# Reading a nanobody interface with an anti-sigma factor antagonist

The target, an anti-sigma factor antagonist from Sphingomonadales: MTASGPDDDIALIDVDVDRLDAAAAPALKARLQARLDGSARKILLNLERVSFMDSTGLGVLVSLIKMLGKDGAIAVTGVQPPVRRLFELTRLDTVFRMASGIEEGKAALRG

The starting binder, a nanobody (VHH): DVQLVESGGGLVQPGGSLRLSCAASGFTFPIEGMSWFRQAPGKEREFIGAILVELGIEYYADSEKGRFTISRDNSKNTLYLQMNSLRPEDTAVYYCAALTDTDSERPEYEEYWGQGTLVTVSS

Predicted starting complex, target first:
Amino acid sequence: MTASGPDDDIALIDVDVDRLDAAAAPALKARLQARLDGSARKILLNLERVSFMDSTGLGVLVSLIKMLGKDGAIAVTGVQPPVRRLFELTRLDTVFRMASGIEEGKAALRG
Amino acid sequence: DVQLVESGGGLVQPGGSLRLSCAASGFTFPIEGMSWFRQAPGKEREFIGAILVELGIEYYADSEKGRFTISRDNSKNTLYLQMNSLRPEDTAVYYCAALTDTDSERPEYEEYWGQGTLVTVSS
Repeated sequence: MTASGPDDDIALIDVDVDRLDAAAAPALKARLQARLDGSARKILLNLERVSFMDSTGLGVLVSLIKMLGKDGAIAVTGVQPPVRRLFELTRLDTVFRMASGIEEGKAALRG
Repeated sequence: DVQLVESGGGLVQPGGSLRLSCAASGFTFPIEGMSWFRQAPGKEREFIGAILVELGIEYYADSEKGRFTISRDNSKNTLYLQMNSLRPEDTAVYYCAALTDTDSERPEYEEYWGQGTLVTVSS
């Protein structure tokens, strides 16, 4: 096996909605699928614009975990307090790699 | 009254299988998620996994080794934990939890817990 560069397979996805709910979920899922079709296996989600998320939005993120399998990883950054609380209550904060910024998120996915 | 009642615990030999159930009743707000935890003697409570109820999508703690499967029967409002290839270190009280979103002036999530069911894995 050969070493590859630290960021070669990391896809950065800026989630450009205020509310990640049933209205926004299909578009996000399509973007994620397109990146997976492009062989991305490590995903960094930037949620800095997202002020609200419900179980439908969470479901998209959980479905991404299943699509990536054990070869992939997900980090999230920009998580606002209401969304952070939802991650904590669902324990998704222990499943996703939580980062304070894009560079920390990339570092978490490398290691 | 809100109730989560776990059942199906008991004594099982190493290598065996067991299916736990958690029946939910009395909820006046929609259940958003249901989850399994366990607590072995002298240890902290450990997250096993959860299911997002509306979408039927389950996920597991990173430490889960693939021996446990979570499922839910929406028609009976019942959560299941299928445990296979059981080992003595799986001995614990297993807890069910449910998360609801209340419809108040400041919407907040509330977490409810069952009383637990004991699983003992021993020869």

The target's site combines hydrophobic helix residues, including Leu58, Val62, Leu86, Leu89 and Leu92, with polar Ser55 and Thr90 and positively charged Lys66 and Arg91. The nanobody meets it with its three binding loops (CDRs) and part of its framework. Numbering is sequential along each chain and follows no antibody scheme.

All structures and outcomes here are computed rather than measured. Each trial mutates the template, the best design so far, and is compared with it.

## The binding loops and the target helices

Problem 1: What happens when the starting nanobody takes Glu32 to Ser and Tyr59 to Phe?

Solution: Computed binding drops sharply. In the template, Glu32 in CDR1 hydrogen-bonds to target Ser55, while Tyr59 in CDR2 rests against target Val62 and Leu92 and hydrogen-bonds to the Thr90 backbone. Phe keeps the ring but lacks the hydroxyl. The variant has no reliable placement, so its contacts are unknown.

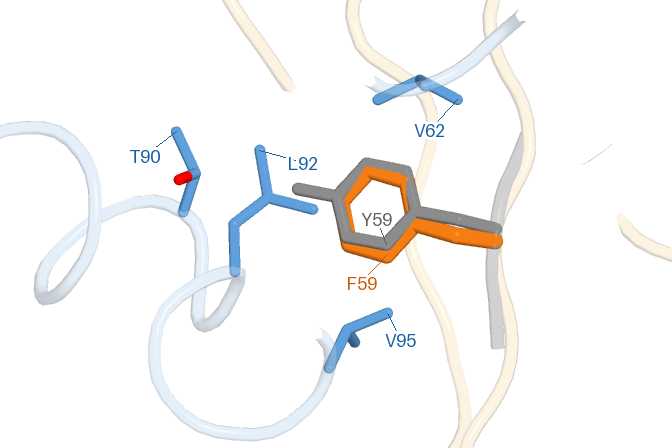
Tyr59 to Phe, overlaid on the template pose, with the old side chain gray, the new one orange, and target Val62, Thr90, Leu92 and Val95 blue. Each close-up shows one of several predicted models, with close polar atoms joined by dashes; a bond that most other predictions lack is treated as absent in the text.

Problem 2: How does Tyr59 to Val fare with Leu99 to Asn?

Solution: The pair is strongly disfavored by the calculation, which finds no dependable pose. Val lacks tyrosine's reach, and polar Asn replaces a CDR3 leucine that lies against target Leu89, so both mutations may cost hydrophobic contact.

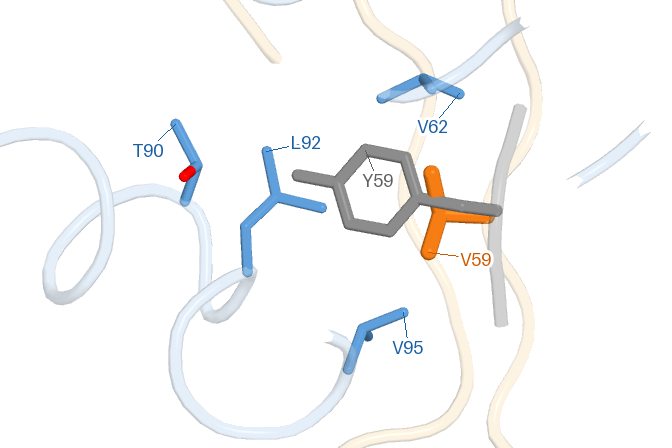
Tyr59 to Val, overlaid on the template pose, near target Val62, Thr90 and Leu92.

Problem 3: What follows from Leu55 to Gln and Ile57 to Asp in CDR2?

Solution: The variant underperforms badly in silico. Binder Leu55 covers target Gly59, and Ile57 meets target Val62, Ser63 and Lys66. Polar replacements may be costly to bury along this helix, but no trustworthy complex emerges to show which matters.

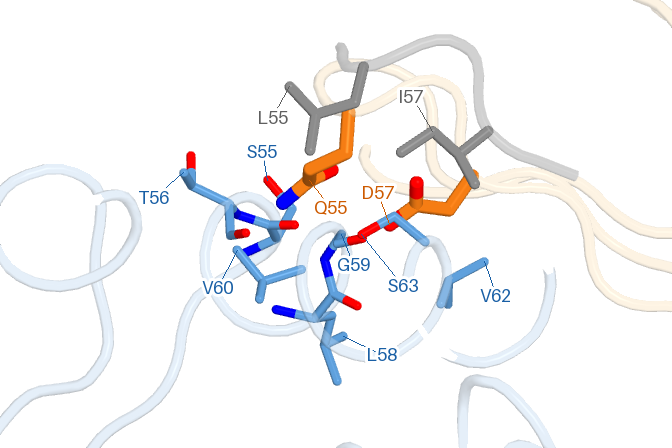
Leu55 to Gln and Ile57 to Asp, overlaid on the template pose, near target Gly59, Val62 and Ser63.

Problem 4: What do Leu52 to Phe in CDR2 and Thr102 to Ile in CDR3 do?

Solution: Computed binding goes down. Binder Leu52 sits against target Leu58 and Val62, whereas Phe keeps Leu58 but trades Val62 for Ser55 and Gly59. The ring may fit this hydrophobic spot less well. Neither residue at binder position 102 makes lasting contact.

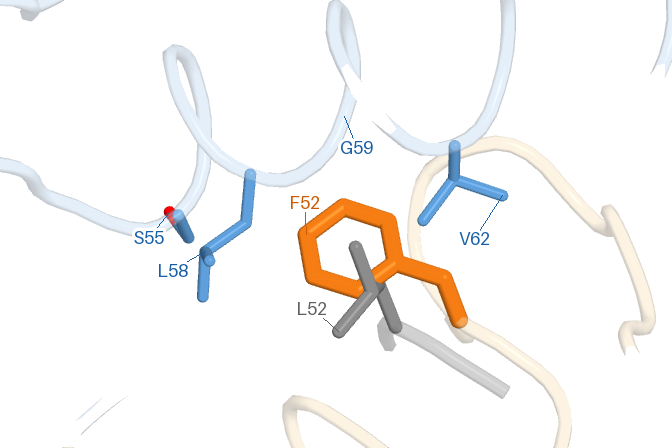
Leu52 to Phe beside target Ser55, Leu58, Gly59 and Val62.

Problem 5: What if Tyr59 to Phe comes with Tyr109 to Ala?

Solution: The calculation heavily disfavors it. Tyr109 in CDR3 lies across target Leu86 and Leu89, a surface Ala is probably too small to cover. The hydroxyl at binder position 59 goes too, and the nanobody cannot be placed reliably.

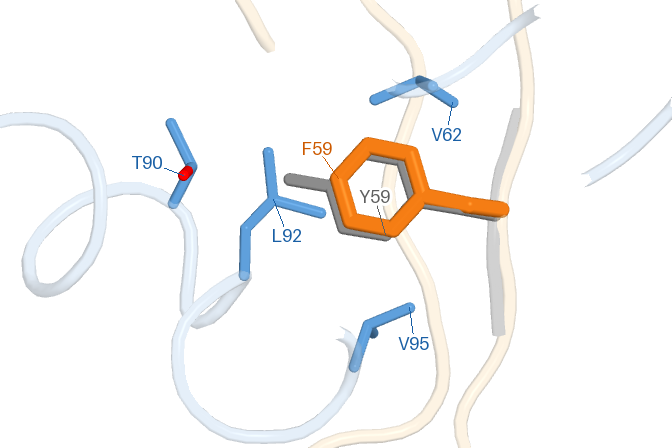
Tyr59 to Phe with target Val62, Thr90, Leu92 and Val95.

Problem 6: How do two aromatic mutations, Glu32 to Tyr and Glu58 to Trp, compare with the template?

Solution: They underperform by a wide margin in silico. Binder Tyr32 reaches target Asp54, Ser55, Leu58 and Leu86 and bonds to the Ser55 backbone. Trp58 keeps Glu58's backbone hydrogen bond to target Lys66 but loses its salt bridge. The pose shifts, parting binder Ile57 from Lys66 and breaking the salt bridge between binder Glu111 and target Arg91. The added packing apparently cannot repay these losses.

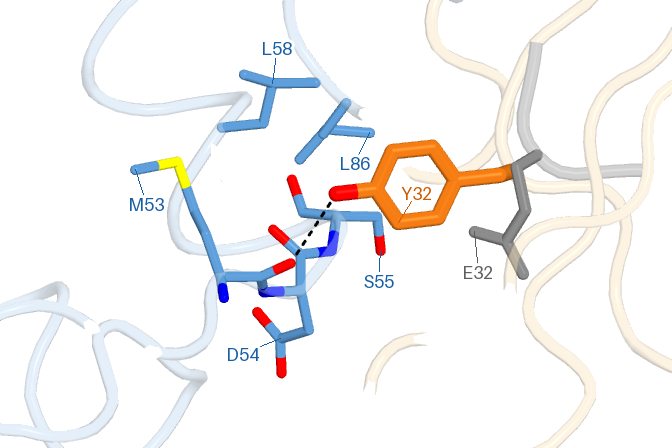
Glu32 to Tyr among target Asp54, Ser55, Leu58 and Leu86.

Problem 7: What comes of Glu58 to Gln with Tyr59 to Glu?

Solution: Computed binding falls steeply, and the pose is uncertain. Neutral Gln cannot form the salt bridge to target Lys66, while Glu59 would put a charge against target Val62 and Leu92, probably a poor home for it.

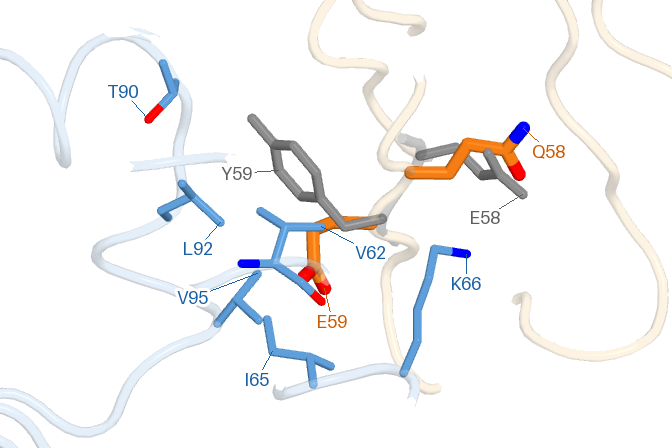
Glu58 to Gln and Tyr59 to Glu, overlaid on the template pose, near target Val62, Lys66, Thr90 and Leu92.

Problem 8: And Glu58 to Asp with Tyr59 to Met?

Solution: This pair is strongly disfavored by the calculation, leaving no credible pose. Asp keeps the charge but may fall short of target Lys66. Met remains hydrophobic, yet has neither a ring nor a hydroxyl to offer the site around target Thr90.

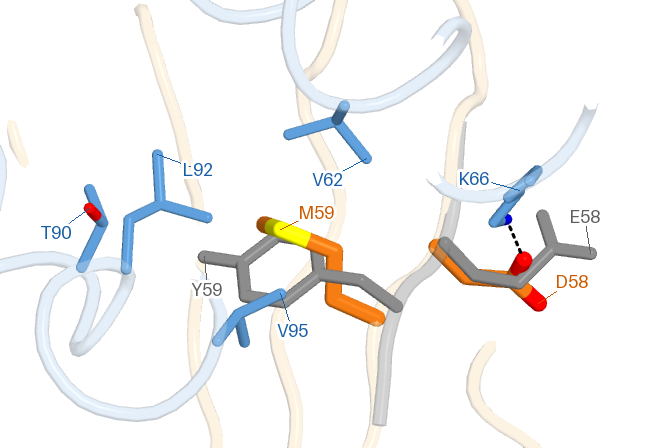
Glu58 to Asp and Tyr59 to Met beside target Val62, Lys66, Thr90 and Leu92.

Problem 9: Where do Leu52 to Gly and Tyr59 to Leu rank?

Solution: They greatly underperform in silico. Both original residues touch target Val62, so removing one side chain and shortening the other may leave that patch poorly covered. The predicted complex is too uncertain to confirm this.

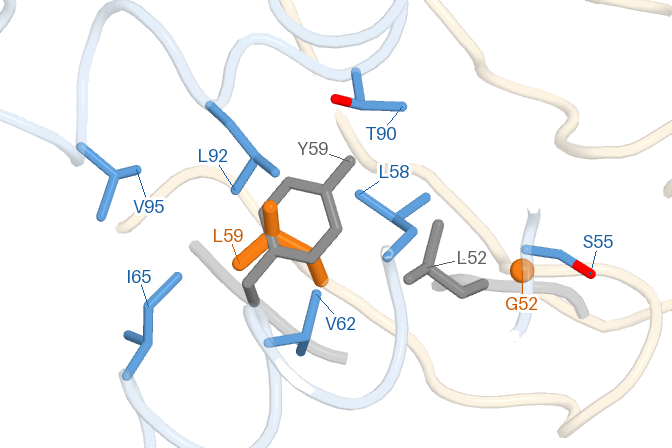
Leu52 to Gly and Tyr59 to Leu near target Leu58, Val62, Thr90 and Leu92.

Problem 10: What is the effect of Glu32 to Val and Ile57 to Leu?

Solution: Computed binding goes up, and this variant becomes the template. Val32 gives up the hydrogen bond to target Ser55 and only grazes it. Leu57 retains target Val62, Ser63 and Lys66 and adds Gly59. Leucine's branching may suit the helix better, or shedding the CDR1 charge may help. The trial cannot separate these effects.

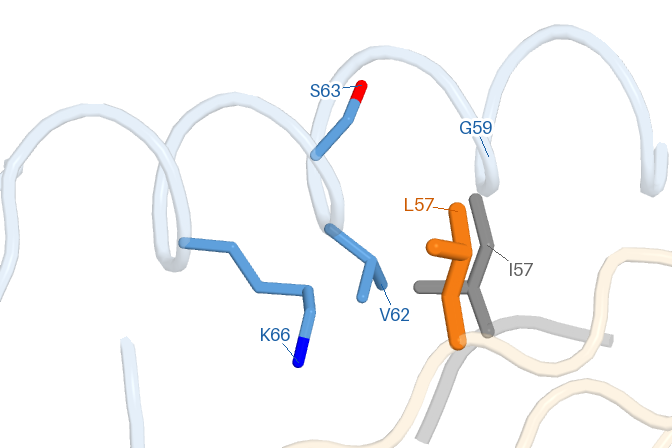
Ile57 to Leu against target Gly59, Val62, Ser63 and Lys66.

## CDR2 and CDR3 across the hydrophobic patch

Problem 11: How does the new template respond to Tyr59 to Met and Tyr109 to Trp?

Solution: Computed binding plunges, with no convincing pose. Tyr59, which here also touches target Val95, takes its bond to the Thr90 backbone with it. Trp109 stays aromatic but may be too bulky beside target Leu86 and Leu89.

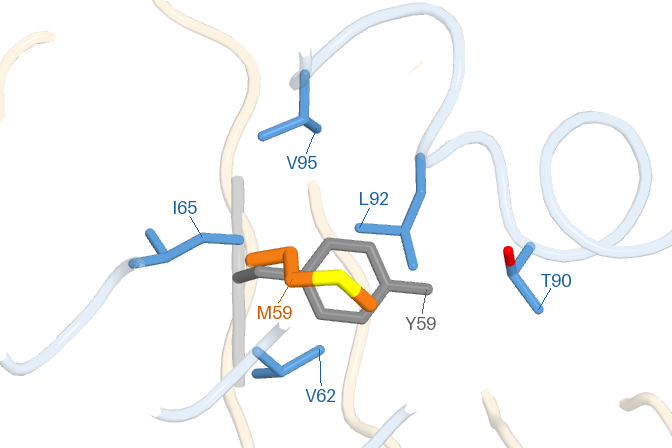
Tyr59 to Met, overlaid on the template pose, near target Val62, Thr90, Leu92 and Val95.

Problem 12: What about Tyr59 to Phe with Leu99 to Tyr?

Solution: The calculation strongly disfavors the pair. Phe59 nestles against target Val62, Thr90 and Leu92 but loses Val95 and the Thr90 hydrogen bond. Tyr99 stays on target Leu89 and adds a bond to its backbone. Elsewhere, binder Pro107 meets target Pro82, Tyr109 bonds to the target Met53 backbone, and Glu111 touches Leu89. A loss despite these gains suggests that the Tyr59 hydroxyl matters, although Tyr99 may share the blame.

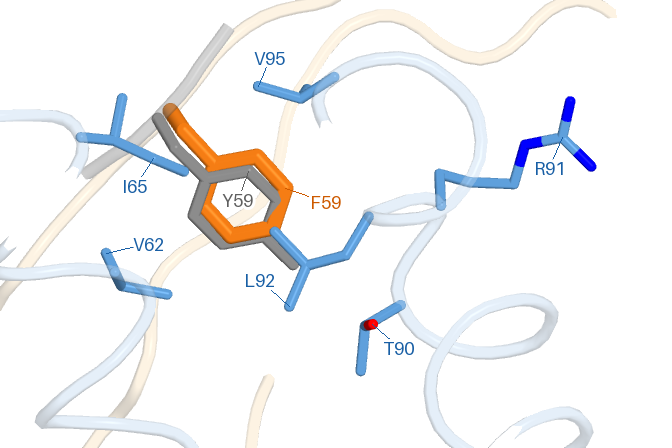
Tyr59 to Phe among target Val62, Thr90, Leu92 and Val95.

Problem 13: What results from Leu57 to Arg and Tyr109 to Leu?

Solution: The variant underperforms in silico and adopts a different pose. Arg57 has no lasting hold on the helix that Leu57 covers, perhaps because target Lys66 repels it. Leu109 keeps target Leu86 but leaves Leu89 for Asp54, Ser55 and Leu58, pairing its backbone with that of Met53.

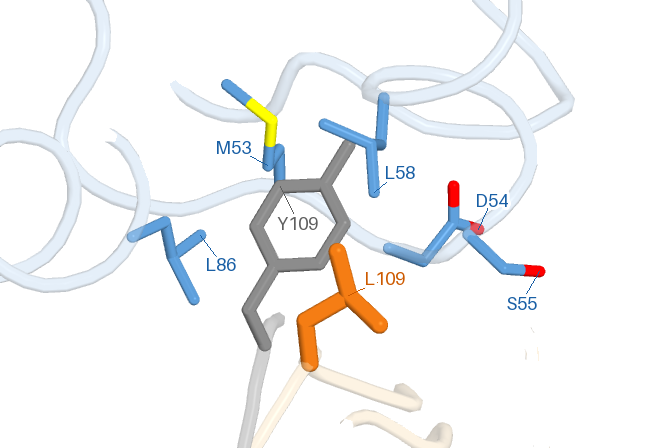
Tyr109 to Leu, with the template overlaid on the new pose, near target Met53, Asp54, Ser55, Leu58 and Leu86.

Problem 14: How do Leu57 to Tyr and Pro107 to Asn fare?

Solution: Computed binding is about level, so the template stays. Tyr57 loses target Gly59 but still covers Val62, Ser63 and Lys66, suggesting room for a ring. In CDR3, Pro107 rests on target Phe52, whereas Asn only brushes Phe52, Met53, Pro82 and Arg85.

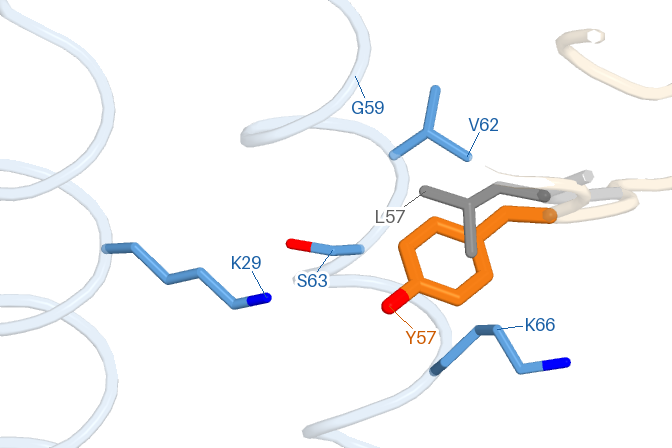
Leu57 to Tyr beside target Gly59, Val62, Ser63 and Lys66.

## Around the rim and center of the interface

Problem 15: What do Phe29 to Ser in CDR1 and Thr100 to Val in CDR3 do?

Solution: The variant roughly matches the template in silico and is not kept. Neither position touches the target consistently before or after, which probably explains the tolerance.

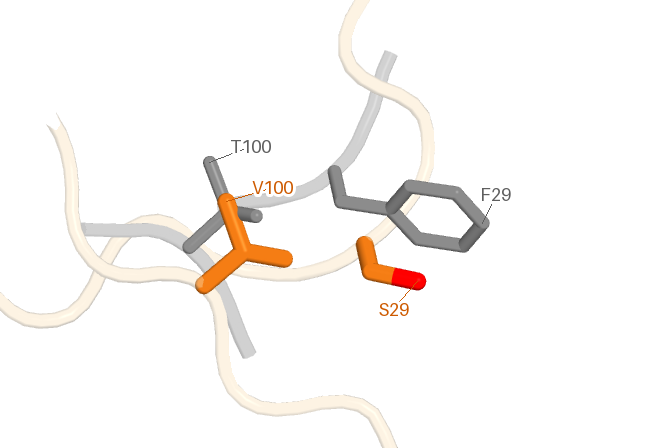
Phe29 to Ser and Thr100 to Val, with no target residue near enough to draw.

Problem 16: What happens with Gly33 to Val and Leu55 to Asp?

Solution: The pair outperforms the template in silico, and both mutations carry forward. Val33 in CDR1 lightly touches target Thr90, where Gly makes no regular contact. Asp55 only skims target Gly59, which Leu55 covers, and binder Leu57 loses target Lys66. These contacts do not explain the gain.

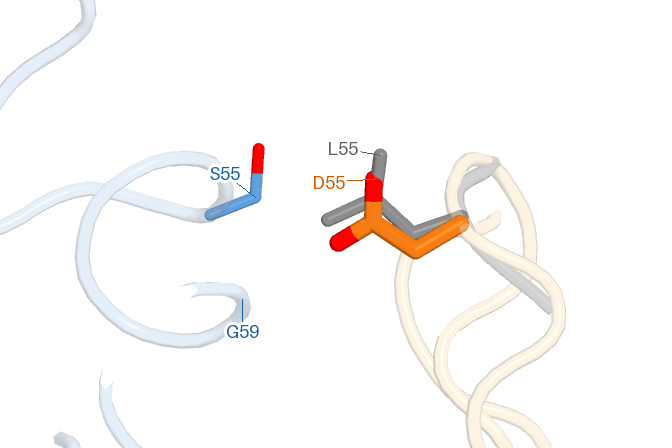
Leu55 to Asp near target Ser55 and Gly59.

Problem 17: How does this template take Asp55 to Arg and Tyr59 to Met?

Solution: Computed binding goes far down, and the placement becomes unreliable. Arg reverses the charge beside target Gly59, while Met removes the ring from target Val62 and Leu92 and the hydroxyl from Thr90. The earlier variants make Met59 the likelier cause.

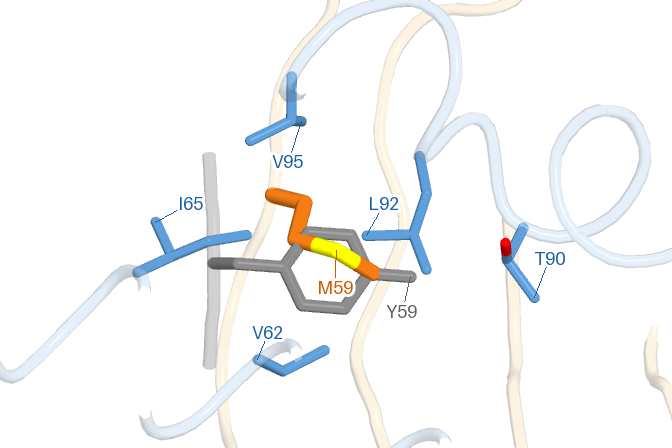
Tyr59 to Met with target Val62, Thr90, Leu92 and Val95.

Problem 18: What follows from Val33 to Thr and Glu111 to Trp?

Solution: The calculation disfavors them. Thr33 sits more firmly on target Thr90, and binder Glu54 gains a hydrogen bond to target Ser55. However, Trp111 in CDR3 exchanges the salt bridge with target Arg91 for contact with Leu89, plausibly a poor trade.

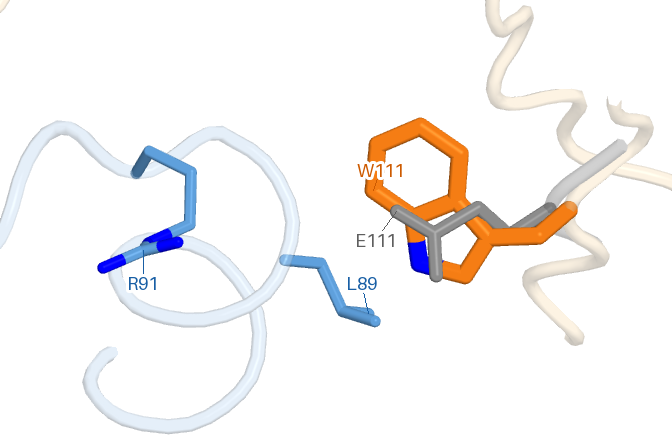
Glu111 to Trp beside target Leu89 and Arg91.

## The whole interface

The best design overall comes from trial 16: DVQLVESGGGLVQPGGSLRLSCAASGFTFPIVVMSWFRQAPGKEREFIGAILVEDGLEYYADSEKGRFTISRDNSKNTLYLQMNSLRPEDTAVYYCAALTDTDSERPEYEEYWGQGTLVTVSS

It carries Glu32 to Val, Gly33 to Val, Leu55 to Asp and Ile57 to Leu. It far outperforms the start in silico, and its interface is predicted with confidence.

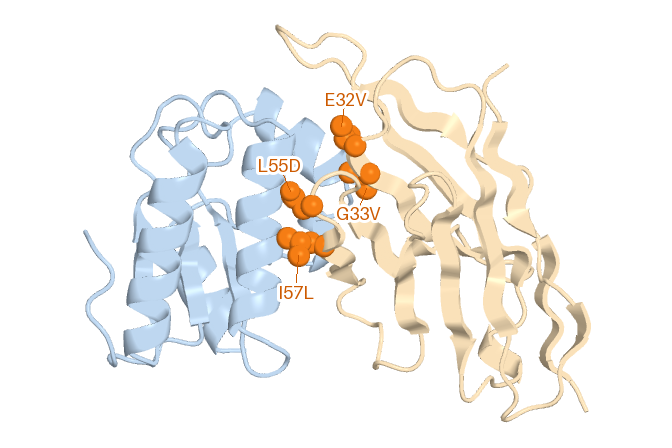
The final complex, with the target pale blue, the binder pale orange, and side chains that differ from the start as orange spheres.

The predictions favor a binder that covers the target's hydrophobic helices and pairs with nearby polar groups. In CDR2, that means Tyr59 against target Val62 and Leu92, bonded to the Thr90 backbone. Every variant replacing this tyrosine ranks far lower, although each carries a second mutation. Binder Leu52 covers target Leu58 and Val62, and position 57 appears to suit an uncharged, sizable side chain such as Leu or Tyr. In CDR3, Leu99 and Tyr109 cover the patch formed by target Leu86 and Leu89.

Acidic binder residues Glu58 and Glu111 pair with target Lys66 and Arg91. Framework Phe37 and Phe47, never varied here, also lie against Arg91. At the binder's rim, the favored combination is Val32, Val33 and Asp55, with their separate contributions unresolved.

The predictions argue against replacing binder Tyr59 or Tyr109, putting a charge at position 57, resizing Leu52, or trading either salt bridge for aromatic bulk.